# Reshaping an antibody interface against an actinomycete carrier domain

The starting design was an antibody Fv modelled against a carrier domain-containing protein from Actinomycetes, where it lay across a patch of helices and loops.

Target sequence: MTACSAQDIQNSCGISNMPNLTEFTELRARIADIWRDLFAEPDMRIEDSDNFFALGASSLLAMRMATAVAEQCGVPLTVLTVAENPTLAGLAEQVRELAAAEGAREVGEL

Starting design: VH: QVQLQESGPGLVKPSETLSLTCTVSGFSAIDNGVHWVRQAPGKGLEWLGVILLGDNRYYNTPFTSRLTISVDTSKNQFSLKLSSVTAADTAVYYCARVNVRPFSHWGQGTLVTVSS VL: EIVLTQSPDFQSVTPKEKVTITCRASQSDSNRLHWYQQKPDQSPKLLIKHDSTLVSGIPSRFSGSGSGTDFTLTINSLEAEDAATYYCQQLDGTLITFGQGTKLEIK

Co-folded model of the target and the binder:
């Protein structure tokens, strides 16, 4: 039951056939937290359509964001992927897709 | 020590193209963008558009057919061109740095008068 | 598209009075509304960010409040130097919207 940490997501554990929705929601929240940290705005509300660069990110900040997301989400994210998917929702979906590909690769290697 | 300075001709004839330059210092045009905002005499602030990192440009809907915003990174300059101008385009034009706190760094503005 | 509507358009006020300016957003917004002061022949100056956070260097007589669709800028004990036009502003994705402005004059 480690895939469903019952104490934190008990309202969603009853939907075993929808891991993608739960995963997207968690990834979106994690990316938003990374953005708040990078902008030093811990209370900023971030919407799905918000654009990382429209919020004032430099290319250095974009590289730091790509690094933080890649490390925390365990995916091979590059700054190019960030540039091509600059919205919160778009990036979260791209990370979800990359995470799914890594999981399939690991299973195949067993 | 972020500074932005607008410049360009103060007078433009109707039907011609208004061209302005925003020269920036304290940050690199390679690494950040600007918004353009105008204000007609006695009127409120009107957002025109923005250029973001990667040459991504977004324009306010009324201006999509007439407005071009660009950057020359070698000169640390941004440019605005507004085609087919009329007297309604007479305004003070500002550029402002893209920031998480929008519009905390403004240029001083430049008046452009559209008159024959 | 979000529309910001300010009230009033104009107000003539006496020094030391409390002044309240409102901004109504057509869609709910939280921690995303900003207030600017513009004096004649000057560029706008940021006063309040994220609904209620006072910008460093701005006098404490200014305060912001509100959430959702209704926001208020308050000036306690108005000073003569506060005669200016005030704007609310927000960012929606990449789009910027300003309120139409509220002009304050001192009697």
């Amino acid at each position: 039951m480690t895939a469903c940490s019952a104490q934190d997501i008990q309202n969603s554990c009853g939907i075993s056939n929808m891991p993608n929705l739960t995963e997207f929601t968690e990834l979106r929240a994690r990316i938003a937290d990374i953005w708040r940290d990078l902008f030093a705005e811990p209370d900023m509300r971030i919407e799905d359509s918000d654009n990382f660069f429209a919020l004032g990110a430099s290319s250095l900040l974009a590289m730091r964001m790509a690094t933080a997301v890649a490390e925390q989400c365990g995916v091979p994210l590059t700054v190019l992927t960030v540039a091509e998917n600059p919205t919160l929702a778009g990036l979260a979906e791209q990370v979800r897709e990359l995470a799914a590909a890594e999981g399939a690769r690991e299973v195949g290697e067993l | 020590q972020v500074q932005l300075q607008e410049s360009g001709p103060g007078l433009v004839k109707p039907s011609e193209t208004l061209s302005l330059t925003c020269t920036v210092s304290g940050f690199s045009a390679i690494d950040n963008g600007v918004h353009w905002v105008r204000q007609a005499p006695g009127k409120g602030l009107e957002w025109l558009g923005v250029i973001l990192l990667g040459d991504n440009r977004y324009y306010n809907t009324p201006f999509t057919s007439r407005l071009t915003i660009s950057v020359d990174t070698s000169k640390n300059q941004f440019s605005l061109k507004l085609s087919s101008v009329t007297a309604a385009d007479t305004a003070v034009y500002y550029c402002a740095r893209v920031n998480v706190r929008p519009f905390s760094h403004w240029g001083q503005g430049t008046l452009v008068t559209v008159s024959s | 598209e979000i529309v910001l509507t300010q009230s009033p358009d104009f107000q003539s006020v006496t020094p030391k009075e409390k002044v309240t300016i409102t901004c109504r957003a057509s869609q709910s917004d939280s921690n995303r509304l900003h207030w600017y002061q513009q004096k004649p022949d000057q560029s706008p100056k940021l006063l309040i960010k994220h609904d209620s956070t006072l910008v460093s260097g701005i006098p404490s007589r200014f305060s912001g409040s509100g959430s959702g669709t209704d926001f208020t800028l308050t000036i306690n004990s108005l000073e003569a130097e506060d005669a200016a036009t005030y704007y609310c502003q927000q960012l929606d994705g990449t789009l910027i919207t300003f309120g139409q402005g509220t002009k304050l004059e001192i009697k």

All structures and binding effects described here came from prediction, not from laboratory measurement. Binder residues carry H: or L: for the heavy or light chain, target residues have no prefix, and numbering is sequential along each chain.

H:Leu52 and H:Leu53 rested against Phe53, while H:Asp31 hydrogen-bonded to Ser59. H:Val100 lay against Phe39 and Met44, its backbone bonded to that of Leu55. In the light chain, L:Thr94 covered Asn51 and Ala54, and salt bridges joined L:Arg32 to Glu47 and Asp50, and L:Lys49 to Glu41. Each candidate was built from the best design so far, called the reference, and compared with it.

## H:Y58L

H:Y58L was predicted to destabilize the complex greatly. H:Tyr58, in CDR-H2, had only grazed Asn51, yet the leucine candidate could not be placed reliably. So faint a contact did not explain the loss.

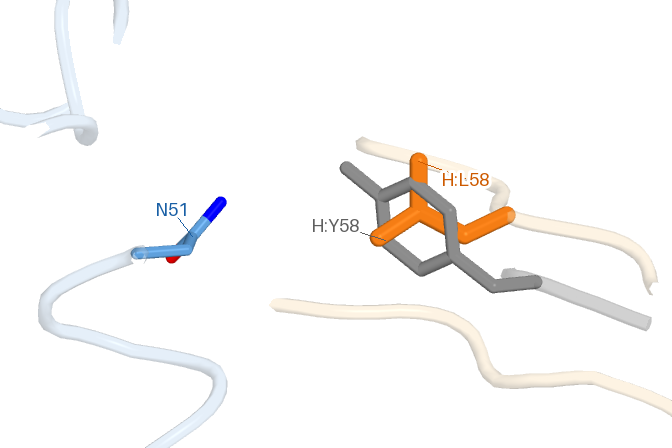
H:Y58L near Asn51, with the old side chain gray, the new one orange and target residues blue. Here and below, any dashes link polar atoms that lie close in one sampled model; some don't hold up in repeat predictions, and the text doesn't count them.

## H:V100L/L:L91F/L:T94S/L:L95R

With H:V100L/L:L91F/L:T94S/L:L95R, predicted binding was much weaker. The substitutions altered both the valine against Phe39 and Met44 and the threonine over Asn51 and Ala54. No dependable pose emerged, and the damage could not be assigned to any one change.

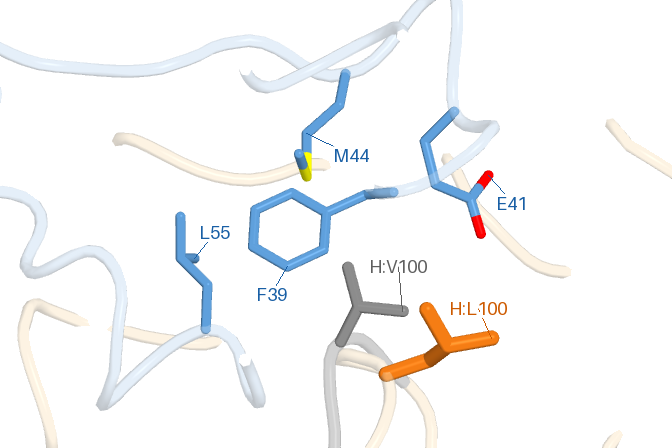
H:V100L with Phe39, Glu41, Met44 and Leu55.

## H:N99R/L:S30G

H:N99R/L:S30G was predicted to be harmful. H:Asn99 had brushed Leu55, and L:Ser30 had leaned against Arg45. An added charge or a looser CDR-L1 may have been responsible, but the new pose was too uncertain to tell.

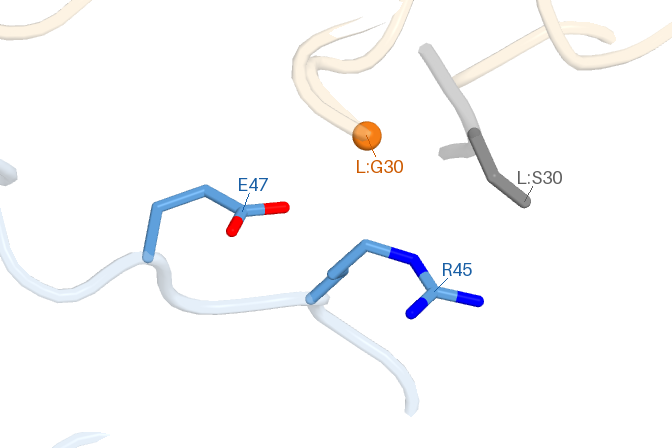
L:S30G near Arg45 and Glu47, with the candidate laid onto the earlier pose.

## H:R101Y/L:N31V

H:R101Y/L:N31V was predicted to stabilize the complex and became the reference. H:Arg101 had made no lasting contact, whereas the tyrosine just reached Leu55. L:Asn31 had bonded to the Asp43 backbone; the valine used its own backbone to bond to Arg45. That arginine also gained a salt bridge to L:Asp51 and a backbone hydrogen bond with L:Arg32, which may have outweighed H:Val100 losing Met44.

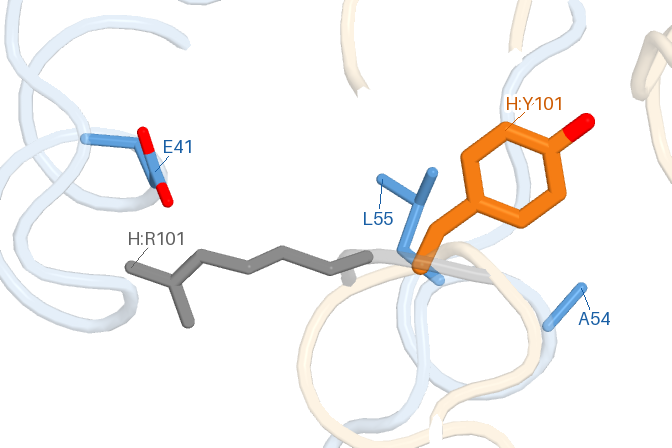
H:R101Y with Glu41, Ala54 and Leu55.

## H:V98L/L:L91V

The H:V98L/L:L91V candidate was predicted to bind worse. H:Val98 had fitted against Gly56, which the longer leucine only skimmed, and shortening L:Leu91 removed its contact with Ala54 and Leu55. Shape seemed to matter here, since both substitutions preserved hydrophobicity.

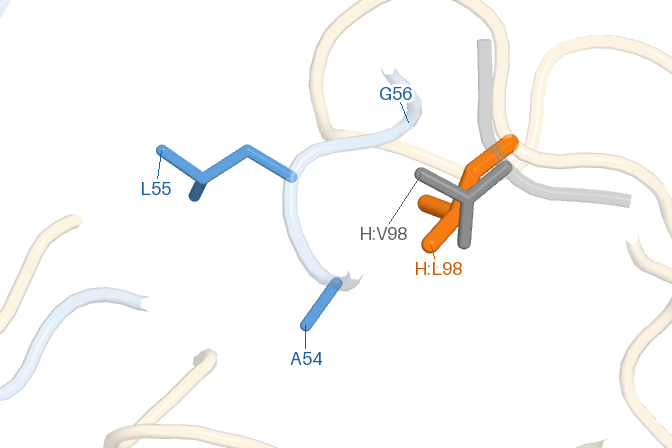
H:V98L beside Ala54, Leu55 and Gly56.

## L:T94V

L:T94V was predicted to be helpful and was carried forward. This CDR-L3 residue stayed against Asn51 with a methyl in place of its hydroxyl, suggesting that the site rewarded nonpolar bulk. Elsewhere, H:Tyr101 met Glu41, L:His50 met Met44 and H:Val98 shifted from Gly56 to Ala54, while H:Asp31 and H:Leu53 lost interactions with Ser59.

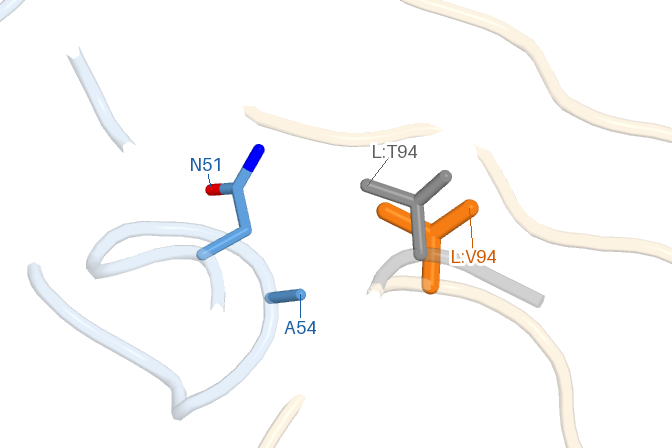
L:T94V beside Asn51 and Ala54.

## L:S30W/L:L91D

Predicted binding was far weaker after L:S30W/L:L91D. The tryptophan kept the serine's contact with Glu47, but the aspartate replaced a leucine near Ala54 and Leu55 with a negative charge close to Asp50. Repulsion was a plausible cause, although H:Asn32 also lost its hydrogen bond to the Gly56 backbone.

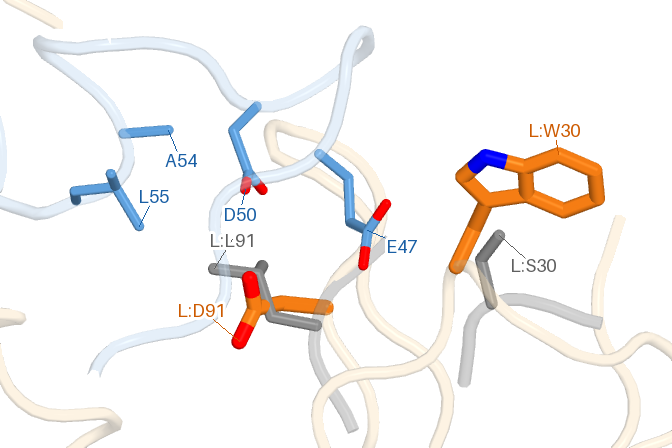
L:S30W/L:L91D with Glu47, Asp50, Ala54 and Leu55.

## L:G93L

On its own, L:G93L was predicted to be very harmful. The glycine had lain lightly along Ser49, Asp50, Asn51 and Ala54, whereas leucine engaged only Ser49. CDR-H3 lost contacts with Ala54 and Glu41, as though the added side chain had displaced the binder.

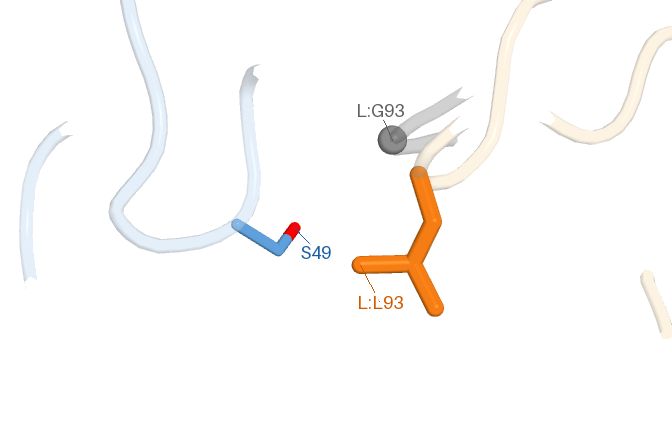
L:G93L next to Ser49.

## L:V94S

L:V94S was predicted to destabilize the complex severely. Valine had sat firmly against Asn51, but serine only brushed it and Ala54. With valine also preferred to threonine, this position appeared to need a branched, nonpolar side chain.

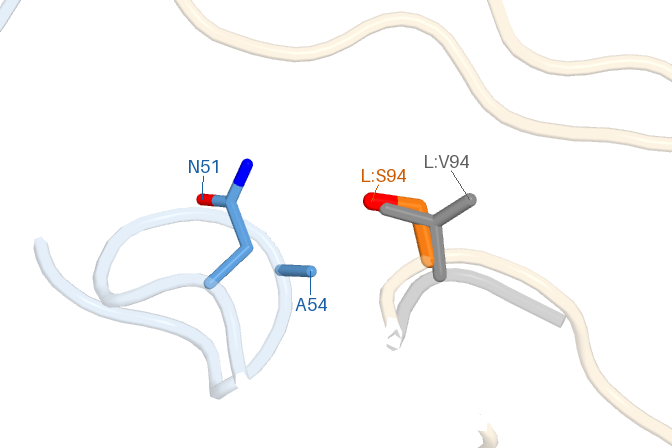
L:V94S with Asn51 and Ala54.

## H:D31L/H:L52M/L:H50W/L:D92T

The H:D31L/H:L52M/L:H50W/L:D92T candidate was predicted to bind much worse. Leucine settled against Ser59, methionine added Phe53 to the existing Ala54 contact, tryptophan retained Met44, and threonine lost a faint touch on Ser49. However, the hydrogen bonds from H:Asn32 to Gly56 and H:Val100 to Leu55 disappeared, and extra packing apparently could not replace them.

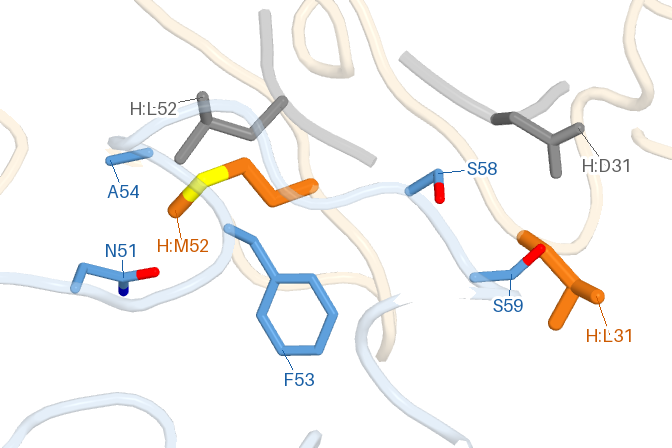
H:D31L/H:L52M with Asn51, Phe53, Ala54, Ser58 and Ser59.

## H:V34L/H:L53P

Predicted binding was stronger with H:V34L/H:L53P, and both substitutions were kept. Neither valine nor leucine at H:34 made steady target contact, while the proline retained Phe53 but gave up Ser58. H:Asp31 regained its backbone bond with Ser59 and H:Val98 returned to Gly56, though H:Asn32 lost its bond there. The benefit may have come indirectly, through loop shape.

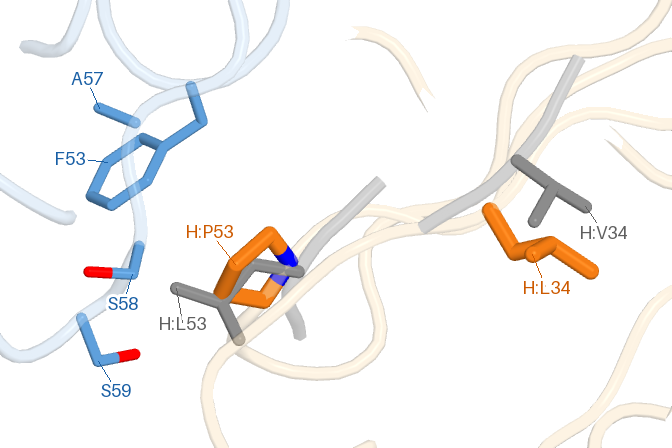
H:V34L/H:L53P with Phe53, Ala57, Ser58 and Ser59.

## H:D31N/L:V31I/L:R32Y/L:L91F

H:D31N/L:V31I/L:R32Y/L:L91F was predicted to be strongly harmful. The reference had held Ser59 through H:Asp31, and Arg45 through L:Val31 and L:Arg32. Tyrosine could not reproduce the salt bridge from L:Arg32 to Asp50, but without a trustworthy pose that remained just one possible cause.

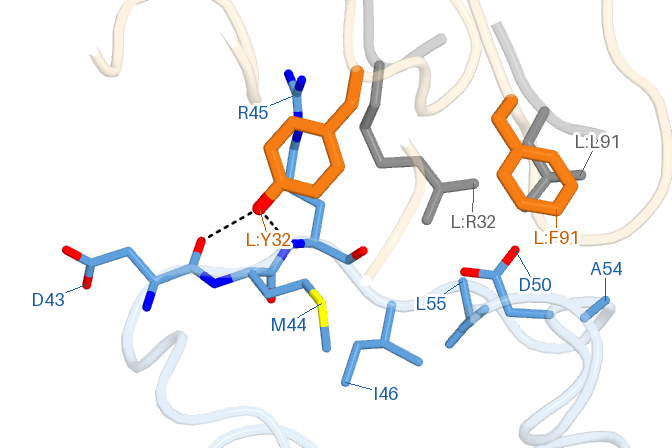
L:R32Y/L:L91F with target residues including Arg45, Asp50, Ala54 and Leu55.

## H:V98Q/H:V100W/L:S30E/L:G93V

With H:V98Q/H:V100W/L:S30E/L:G93V, the Fv was predicted to bind far worse, and its placement became uncertain. Larger residues replaced the valines against Gly56, Phe39 and Glu41 and the glycine near Ser49, while glutamate replaced a serine beside Glu47. Crowding and repulsion were both plausible.

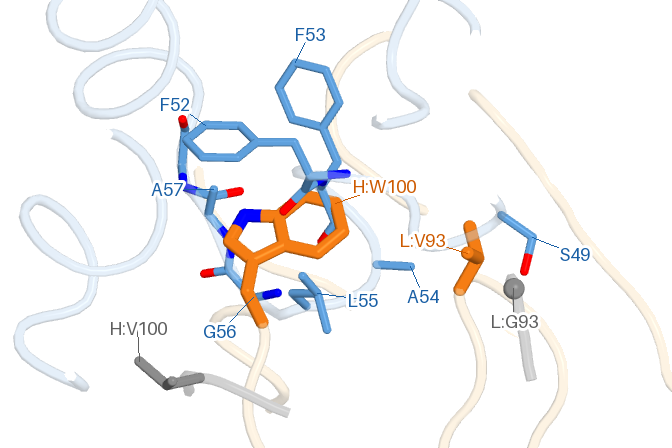
H:V100W/L:G93V near Ser49 and the stretch from Phe52 to Ser58, with the candidate laid onto the earlier pose.

## H:L52V/H:P53W

H:L52V/H:P53W was predicted to destabilize the complex. Tryptophan extended the proline's Phe53 contact to Ser59, Val79 and Ala83, but the shortened H:52 lost Ala54. H:Val98 also left Gly56, and H:Asp31 exchanged its backbone pairing with Ser59 for another hydrogen bond. The broader footprint seemingly did not cover these losses.

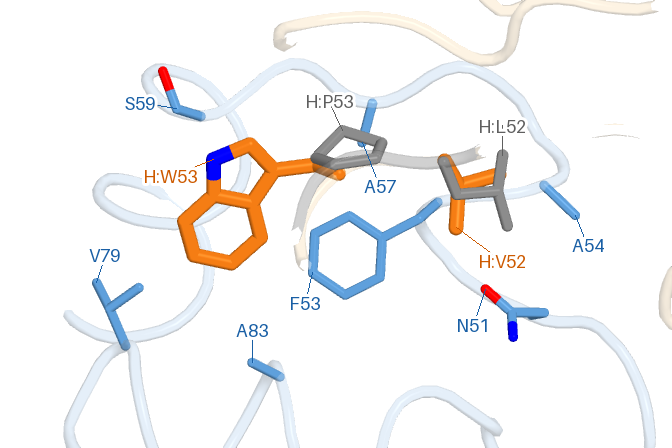
H:L52V/H:P53W with target residues including Phe53, Ala54, Ser59, Val79 and Ala83.

## H:Y101V/L:R32A

Predicted binding weakened with H:Y101V/L:R32A. H:Tyr101 had by then lain against Leu55 with a backbone hydrogen bond, whereas valine hardly reached it. Alanine gave up both the Asp50 salt bridge and the bond to the Arg45 backbone. Either truncation could have accounted for the result.

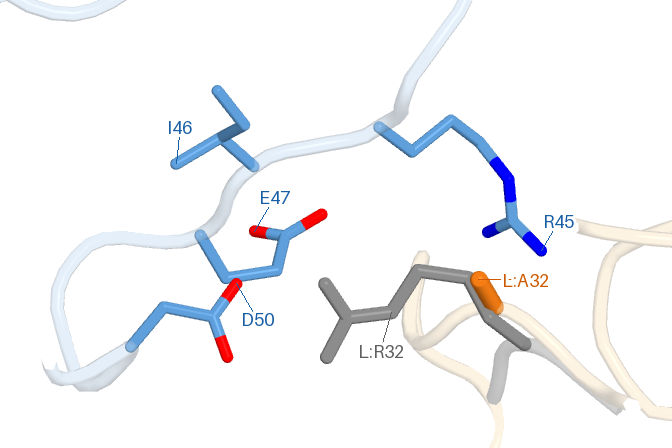
L:R32A with Arg45, Ile46, Glu47 and Asp50.

## H:N32Q/L:D51E

The H:N32Q/L:D51E candidate was predicted to bind worse. Each side chain grew by a methylene. Glutamine remained at the margin of Ser58, but glutamate lost the salt bridge to Arg45, and CDR-L1 loosened from Arg45 and Glu47. That bridge probably depended on length as well as charge.

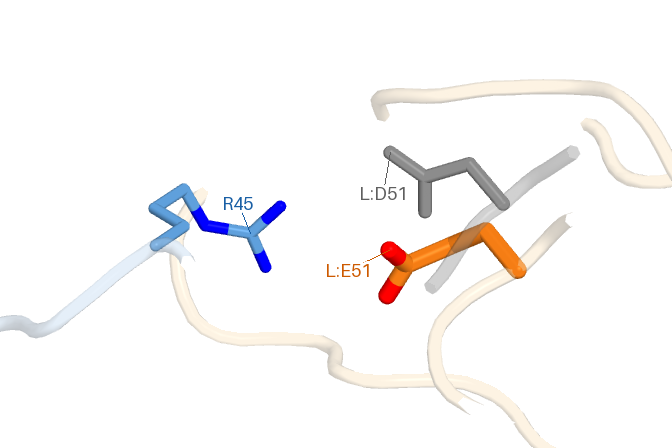
L:D51E next to Arg45.

## H:I30L/H:V100A

H:I30L/H:V100A was predicted to be harmless but offered no clear gain, so the reference stayed. H:30 lost a marginal contact with Ser59. Alanine preserved the valine's contacts with Phe39 and Glu41 and its backbone bond to Leu55, suggesting that a small side chain sufficed.

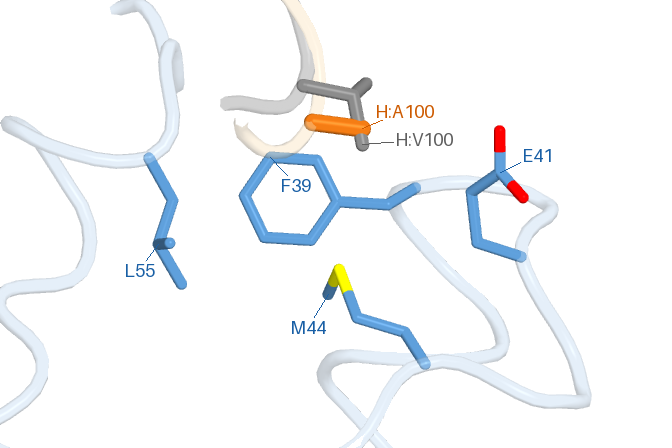
H:V100A with Phe39, Glu41, Met44 and Leu55.

## H:I30K/H:P53W/H:N99Y/H:P102Y

The H:I30K/H:P53W/H:N99Y/H:P102Y candidate was predicted to bind better and became the reference. Where H:Asn99 had merely grazed Leu55, tyrosine lay against Phe39 and hydrogen-bonded to its backbone. H:Trp53 reached beyond Phe53 to Ser59 and Val79, this time with H:Leu52 intact. H:Lys30 and H:Tyr102 made no persistent contact, so the interface aromatics were the likelier contributors, though neither was tested alone.

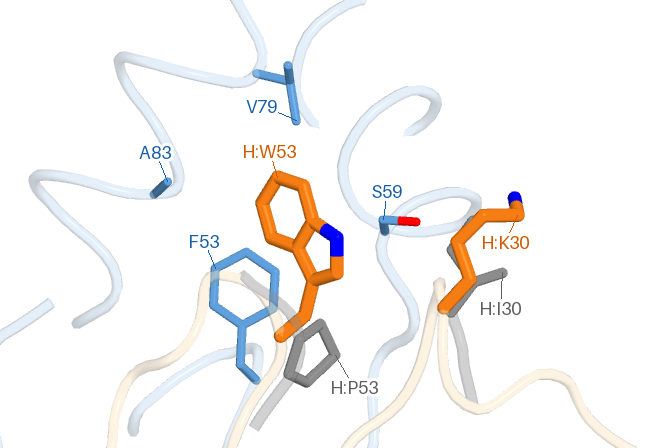
H:I30K/H:P53W with Phe53, Ser59, Val79 and Ala83, with the old binder laid onto the new pose.

## The final design and the target's preferences

That last candidate was the best overall. It was predicted to bind far better than the start, through a confidently modelled interface, and carried H:I30K/H:V34L/H:L53W/H:N99Y/H:R101Y/H:P102Y/L:N31V/L:T94V.

Final design: VH: QVQLQESGPGLVKPSETLSLTCTVSGFSAKDNGLHWVRQAPGKGLEWLGVILWGDNRYYNTPFTSRLTISVDTSKNQFSLKLSSVTAADTAVYYCARVYVYYFSHWGQGTLVTVSS VL: EIVLTQSPDFQSVTPKEKVTITCRASQSDSVRLHWYQQKPDQSPKLLIKHDSTLVSGIPSRFSGSGSGTDFTLTINSLEAEDAATYYCQQLDGVLITFGQGTKLEIK

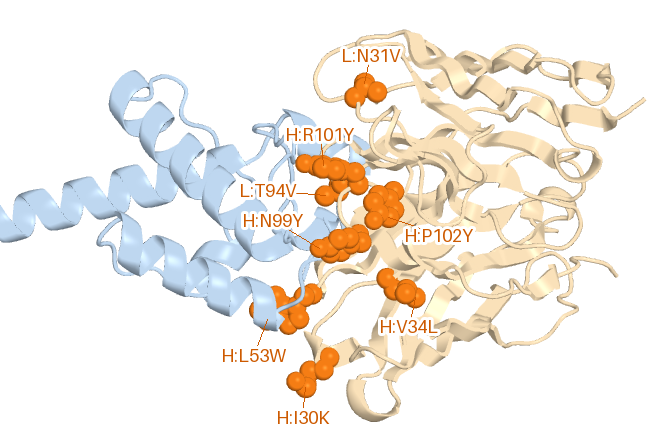
The final complex, with the target pale blue, the binder pale orange and side chains that differ from the start as orange spheres.

In the heavy chain, the predictions favored hydrophobic packing that left backbone hydrogen bonds intact. H:Leu52 and H:Trp53 covered Phe53, H:Asp31 held Ser59, H:Tyr99 engaged Phe39, and H:Tyr101 lay against Met44 and Leu55 while bonding to Arg45 and Asp50. Between the tyrosines, a small residue at H:100, valine or alanine, kept the backbone bond to Leu55.

In the light chain, they favored complementary charges of suitable length, with L:Arg32 facing Asp50 and L:Asp51 facing Arg45, along with glycine at L:93 and nonpolar valine at L:94.

The clearest things to avoid, each predicted to be very harmful alone, were leucine at H:58, leucine at L:93 and serine at L:94. Combined substitutions argued more tentatively against replacing L:Leu91, especially with an acid near Asp50, enlarging H:Val98 or H:Val100, and adding contact area at the expense of backbone hydrogen bonds.